# Shaping an antibody against HemY, mutation by mutation

The target is the heme biosynthesis protein HemY from Bacillales, possibly a single domain of it: MRCKVTLAAKKQIQAILKEQTDTNLKLRVYVTEAHGDHAHYGIGLDYRSQNDVVNAATPGVEVLLEKNNEFLNDIVIDYDPAQSSFIINNPRHGHHHH

The starting binder is an antibody Fv, its heavy and light chains each numbered sequentially: VH: EVQLVQSGAEVKKPGSSVKVSCKASGGNFRKYAISWVRQAPGQGLEWMGGIIPIFGTRNYAQKFQGRVTITADESTSTAYMELSSLRSEDTAVYYCARLDLESMWSFDSWGQGTLVTVSS VL: NFMLTQPHSVSESPGKTVTISCTRSSGSIGDYFVYWYQQRPGSAPTTVIYRNDKRRSGVPDRFSGSIDSSSNSASLTISGLKTEDEADYYCQSYELGFSHLVFGGGTKLTVL

The site on HemY spans a helix carrying I16 and E19, strands carrying L27 to A34 and G42 to Y47, and nearby loops. All structures and binding effects described here come from computation, and none has been measured. Each round modifies the current lead, the best design so far, and only improvements carry forward.

## The heavy-chain loops, facing the helix and strands

Round 1: what does heavy-chain F55V do in CDR-H2?

Prediction: computed binding goes down. The phenylalanine nestles among target I16, L27, I43, G44, L45 and F86, whereas the valine variant cannot be placed reliably. Valine is probably too short to fill this hydrophobic patch.

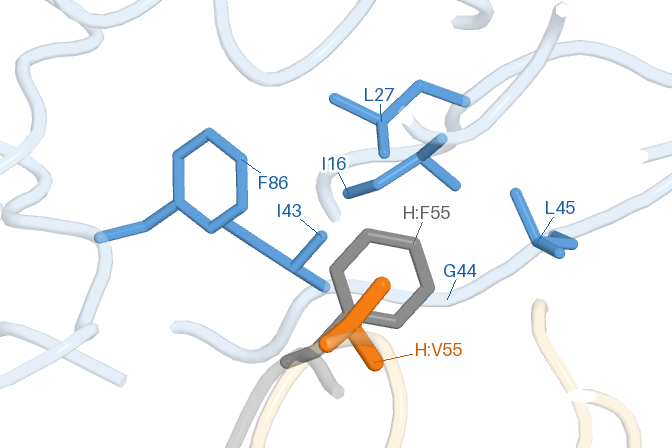
Heavy-chain F55V, with the old side chain gray, the new one orange, and target residues including I16, L45 and F86 blue. Only one of the repeated predictions is pictured each time, with dashes for its possible hydrogen bonds; the text counts only contacts that most of the models share.

Round 2: how does heavy-chain E102D fare in CDR-H3?

Prediction: computed binding is essentially unchanged. Glutamate rests against target T21, while the shorter aspartate only grazes that area, suggesting the contact contributes little.

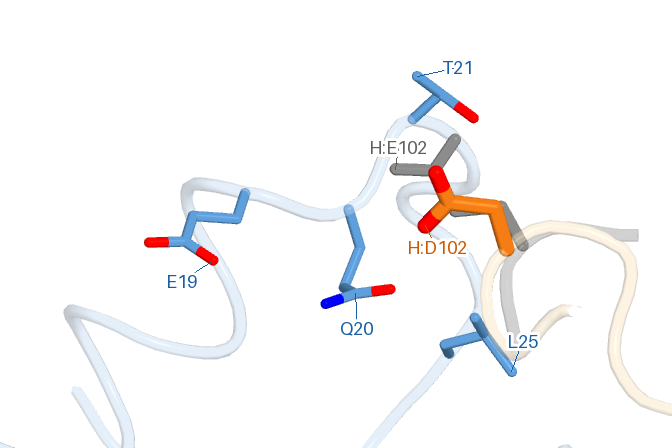
Heavy-chain E102D beside target E19, Q20, T21 and L25.

Round 3: what about heavy-chain I52V in CDR-H2?

Prediction: it underperforms in silico. Isoleucine merely brushes target I43 and G44, yet valine leaves the binding mode uncertain. Such faint contacts do not explain the loss.

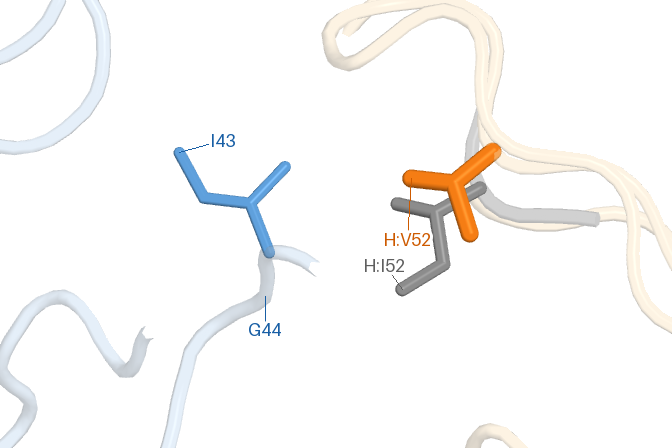
Heavy-chain I52V near target I43 and G44.

Round 4: what follows from heavy-chain W105Y in CDR-H3?

Prediction: the modelled interface improves, making this the current lead. Tryptophan lies against target L45, while tyrosine hydrogen-bonds to that residue's backbone, and heavy-chain M104 gains contact with target D46. A smaller ring with a hydroxyl may better suit a strand offering polar backbone atoms.

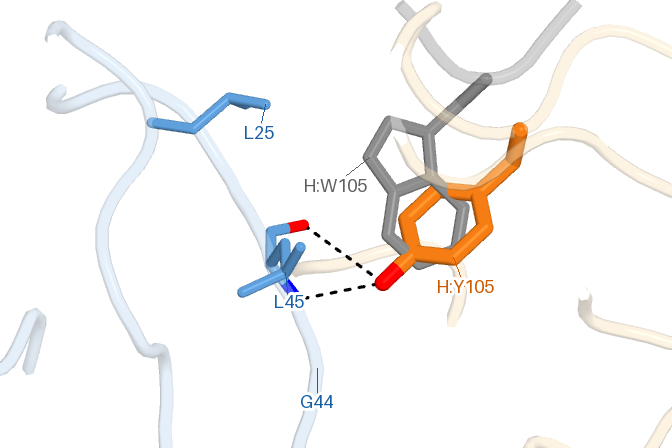
Heavy-chain W105Y with target L25, G44 and L45.

Round 5: how does CDR-H2 respond to heavy-chain G56F?

Prediction: computed binding goes down. Glycine skims target H97 and H98, and phenylalanine instead meets target S84 and S85. These small polar residues may be poor partners for a large nonpolar ring.

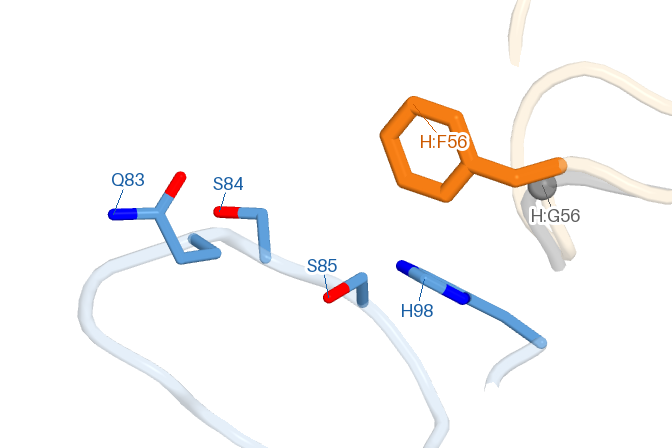
Heavy-chain G56F near target Q83, S84, S85 and H98.

## CDR-L3 and target E66

Round 6: what is the effect of light-chain L96Y?

Prediction: it roughly ties the current lead in silico. Leucine touches target E66. Tyrosine adds a hydrogen bond to it and reaches target R28 and Y30, without evident benefit.

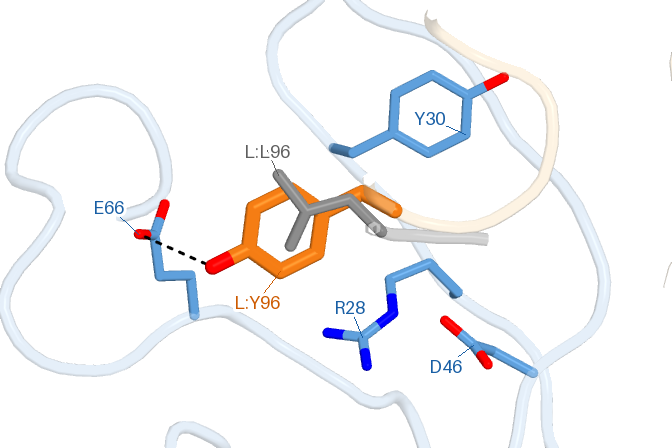
Light-chain L96Y among target R28, Y30, D46 and E66.

Round 7: and light-chain L96K?

Prediction: computed binding again holds about level. Lysine keeps the contact with target E66 and adds a salt bridge. In both rounds, the cost of shedding water may offset the new polar bond. Leucine stays.

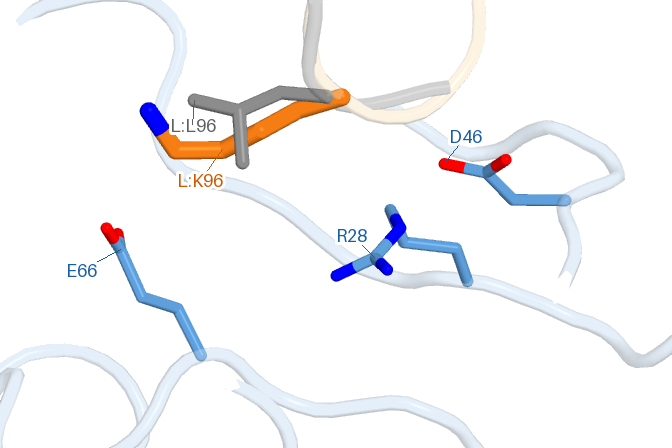
Light-chain L96K with target R28, D46 and E66.

## Polar contacts around the site, and CDR-H3

Round 8: what happens when heavy-chain K31D and N59V join light-chain R51S?

Prediction: the modelled interface deteriorates sharply, with no dependable placement on the target. Beforehand, heavy-chain K31 sits near target E19, heavy-chain N59 hydrogen-bonds to target Y30, and light-chain R51 makes a salt bridge with target D22 and a hydrogen bond to Y47. Lost bonds and charge repulsion are plausible causes, but no single mutation can be blamed.

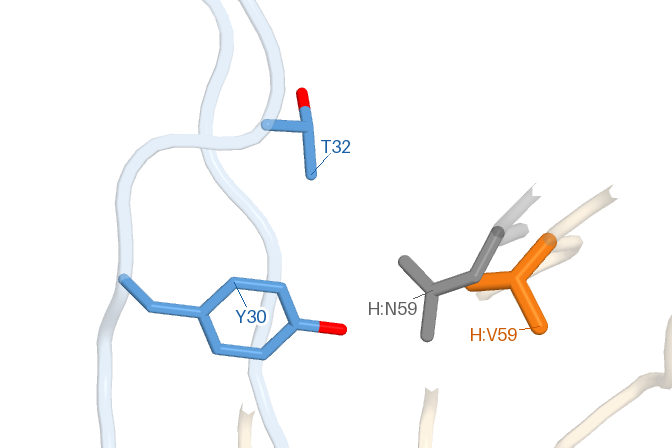
Heavy-chain N59V beside target Y30 and T32.

Round 9: what do heavy-chain E102S, S103N and M104P do together?

Prediction: computed binding goes up, and all three enter the current lead. Position 102 trades hydrogen bonds with target T21 for one from its own backbone to target Q20. Position 103 still has no lasting contact. Proline keeps methionine's contacts with target L25 and Y47 but leaves D46, which heavy-chain Y105 now touches. Light-chain D31 gains a hydrogen bond to target Q50. Proline may stiffen the loop usefully, though its contribution is not isolated.

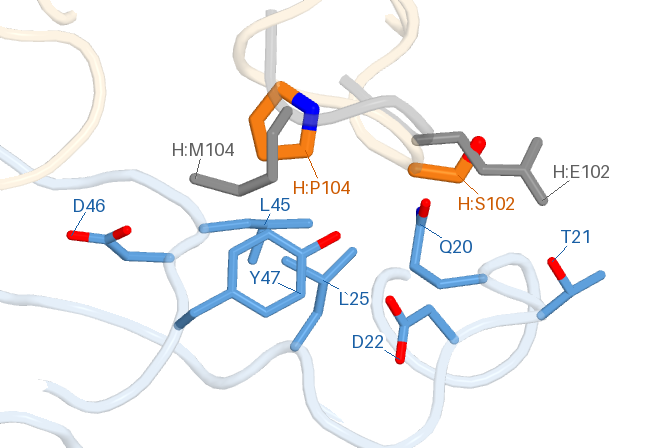
Heavy-chain E102S and M104P with target residues including Q20, T21, L25 and Y47.

Round 10: how does heavy-chain K31F fare in CDR-H1?

Prediction: the mutation is predicted to destabilize the complex. In the current lead, lysine forms a salt bridge with target E19. Phenylalanine touches E19 but cannot pair with its charge, a loss that apparently outweighs a new contact between light-chain R51 and target Y47.

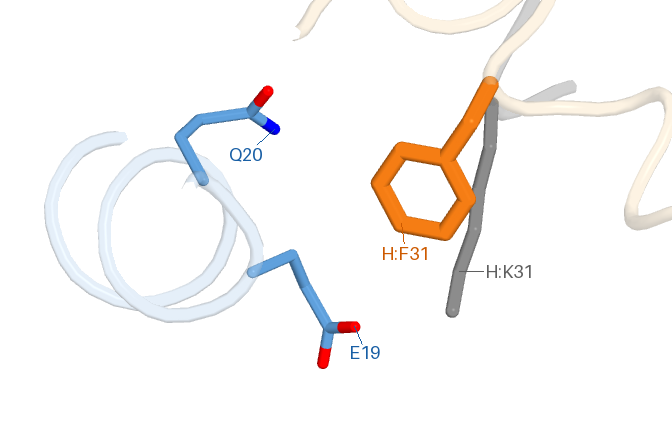
Heavy-chain K31F beside target E19 and Q20.

Round 11: what about heavy-chain I54W with light-chain D31H?

Prediction: computed binding goes down steeply. Tryptophan keeps isoleucine's contact with target I16 and extends to E19, while histidine loses aspartate's hydrogen bond to target Q50 and hardly engages that loop. Crowding at the helix, the missing bond, or both could be responsible.

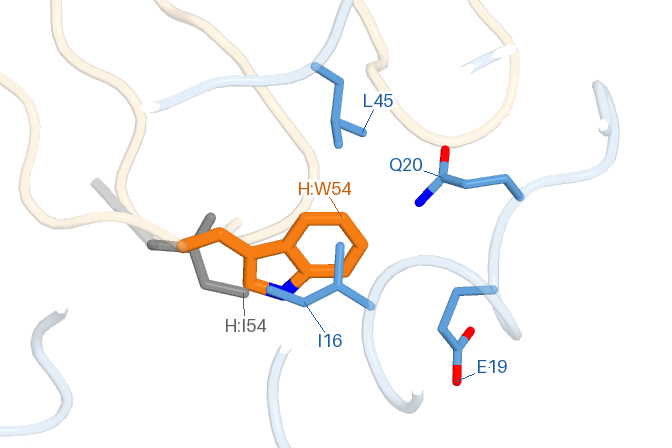
Heavy-chain I54W with target I16, E19, Q20 and L45.

Round 12: what does heavy-chain L99F do in CDR-H3?

Prediction: it outperforms the current lead in silico and replaces it. Neither residue steadily contacts HemY, so the effect is probably indirect, perhaps through loop shape. Heavy-chain L101 now meets target L45, and light-chain Y32 hydrogen-bonds to target N51, although light-chain D31 loses its bond to target Q50.

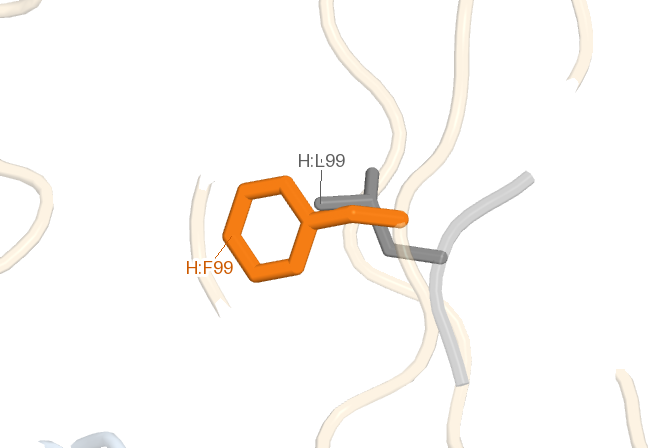
Heavy-chain L99F, with no target residue near enough to draw.

## CDR-H2 and the other loops across the strands

Round 13: what comes of combining heavy-chain F55Y, N59Q and Y105D?

Prediction: the modelled interface deteriorates severely, and no trustworthy binding mode emerges. The original residues respectively occupy the hydrophobic patch and hydrogen-bond to target Y30 and D46. Burying a hydroxyl, lengthening a bonding side chain, or placing an acid beside target D46 could each hurt.

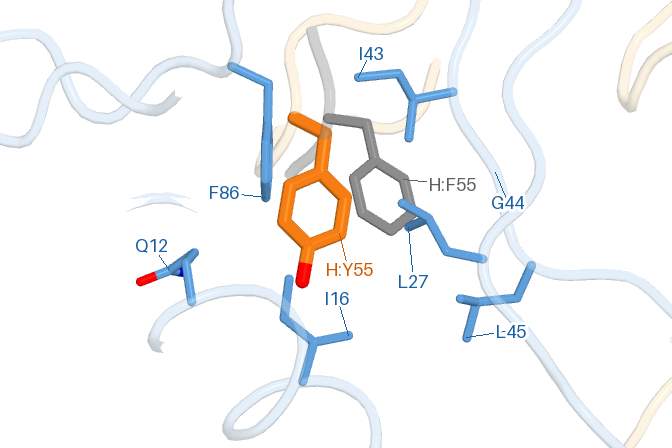
Heavy-chain F55Y, overlaid on the earlier design's pose, with target residues including I16, L27, L45 and F86.

Round 14: how does heavy-chain G56H compare?

Prediction: computed binding stays about the same, so glycine remains. Where glycine grazes target H98, histidine leans on target S85, and light-chain D31 gains contact with target Q50. Being smaller and more polar than phenylalanine may make histidine easier to accommodate.

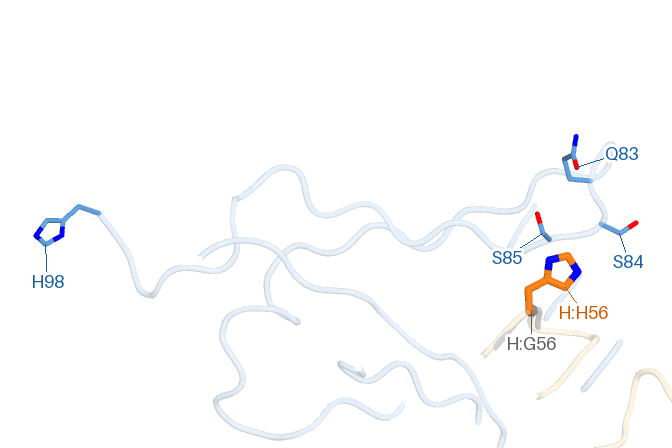
Heavy-chain G56H near target Q83, S84, S85 and H98.

Round 15: what happens with heavy-chain N59D and light-chain S99F?

Prediction: the pair is predicted to stabilize the complex and joins the current lead. Aspartate preserves the hydrogen bond to target Y30 and also touches T32. Phenylalanine keeps serine's contact with target Y30 and adds a backbone-to-backbone hydrogen bond with V31. Elsewhere, light-chain D31 regains its bond to target Q50, light-chain L96 reaches target R28, and heavy-chain P104 leaves target Y47. A closer fit along the Y30 strand may explain the gain, which cannot be assigned to either mutation alone.

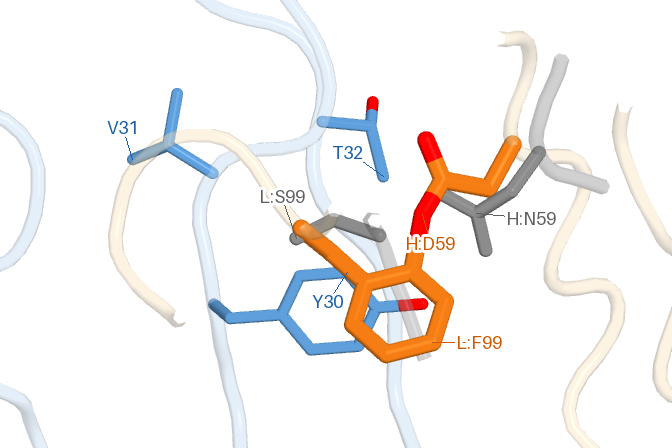
Heavy-chain N59D and light-chain S99F along target Y30, V31 and T32.

Round 16: what about heavy-chain S102Q with light-chain R51L?

Prediction: the pair underperforms in silico. Serine only skirts the target here, whereas glutamine hydrogen-bonds with target E19, Q20 and T21. Leucine retains arginine's contact with target Y47, heavy-chain P104 returns to that residue, and light-chain L96 shifts from target R28 to N51. These contacts do not account for the decline.

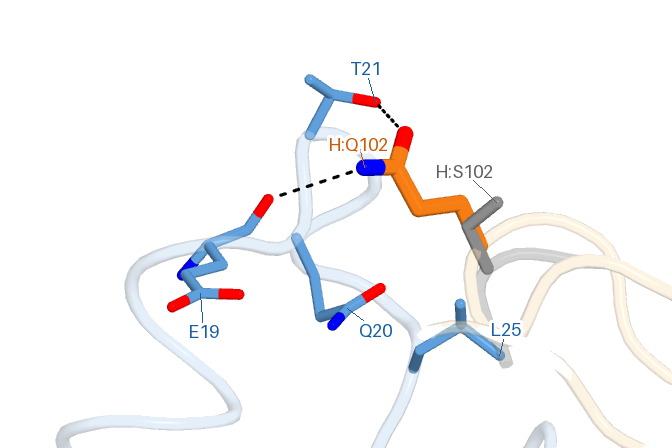
Heavy-chain S102Q beside target E19, Q20, T21 and L25.

Round 17: what does heavy-chain F55Q do?

Prediction: computed binding goes down dramatically, and the variant's placement is uncertain. The ring's contacts around target I16, L45 and F86 are probably beyond what a flexible, polar side chain can replace.

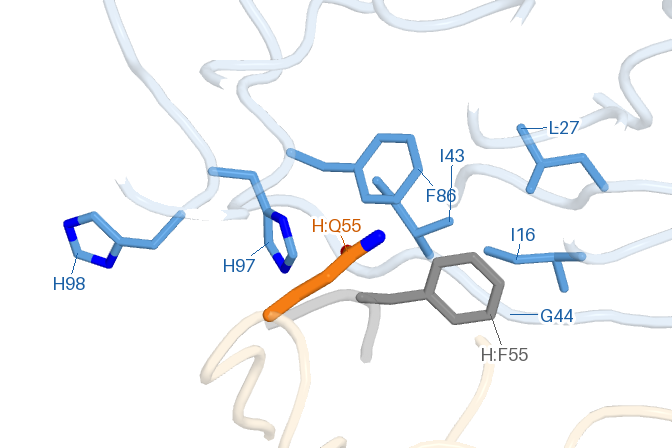
Heavy-chain F55Q, overlaid on the earlier design's pose, with target residues including I16, L27, I43 and F86.

## The whole interface

The best design comes from round 15 and far outperforms the start in silico. It carries heavy-chain N59D, L99F, E102S, S103N, M104P and W105Y, plus light-chain S99F.

Its sequence is: VH: EVQLVQSGAEVKKPGSSVKVSCKASGGNFRKYAISWVRQAPGQGLEWMGGIIPIFGTRDYAQKFQGRVTITADESTSTAYMELSSLRSEDTAVYYCARFDLSNPYSFDSWGQGTLVTVSS VL: NFMLTQPHSVSESPGKTVTISCTRSSGSIGDYFVYWYQQRPGSAPTTVIYRNDKRRSGVPDRFSGSIDSSSNSASLTISGLKTEDEADYYCQSYELGFFHLVFGGGTKLTVL

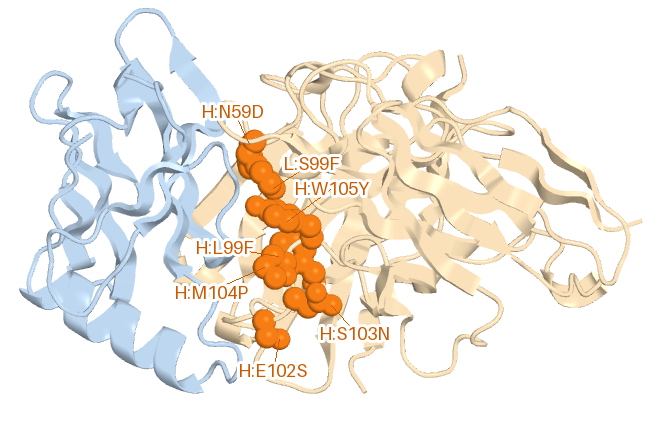
The final complex, with the target pale blue, the binder pale orange, and side chains that differ from the start as orange spheres.

What does HemY want from a binder? The predictions favor phenylalanine at heavy-chain 55, in the hydrophobic patch between helix and strands. Nearby on the heavy chain, they favor isoleucine at 52, glycine or histidine over phenylalanine at 56, and a positive charge at 31 facing target E19.

Along the strands, they favor tyrosine at heavy-chain 105, hydrogen-bonding near target L45 and D46, and the pairing of heavy-chain D59 with light-chain F99 around target Y30. CDR-H3 does best with heavy-chain F99, despite its lack of steady target contact, and with S102, N103 and P104 as a set.

The predictions argue against small or polar replacements for heavy-chain F55. Replacing light-chain R51 or D31, or enlarging heavy-chain I54, also looks risky, though these changes appear only in combinations. Extra contacts alone are a poor guide: at light-chain 96, neither a new hydrogen bond nor a salt bridge appreciably raises computed binding.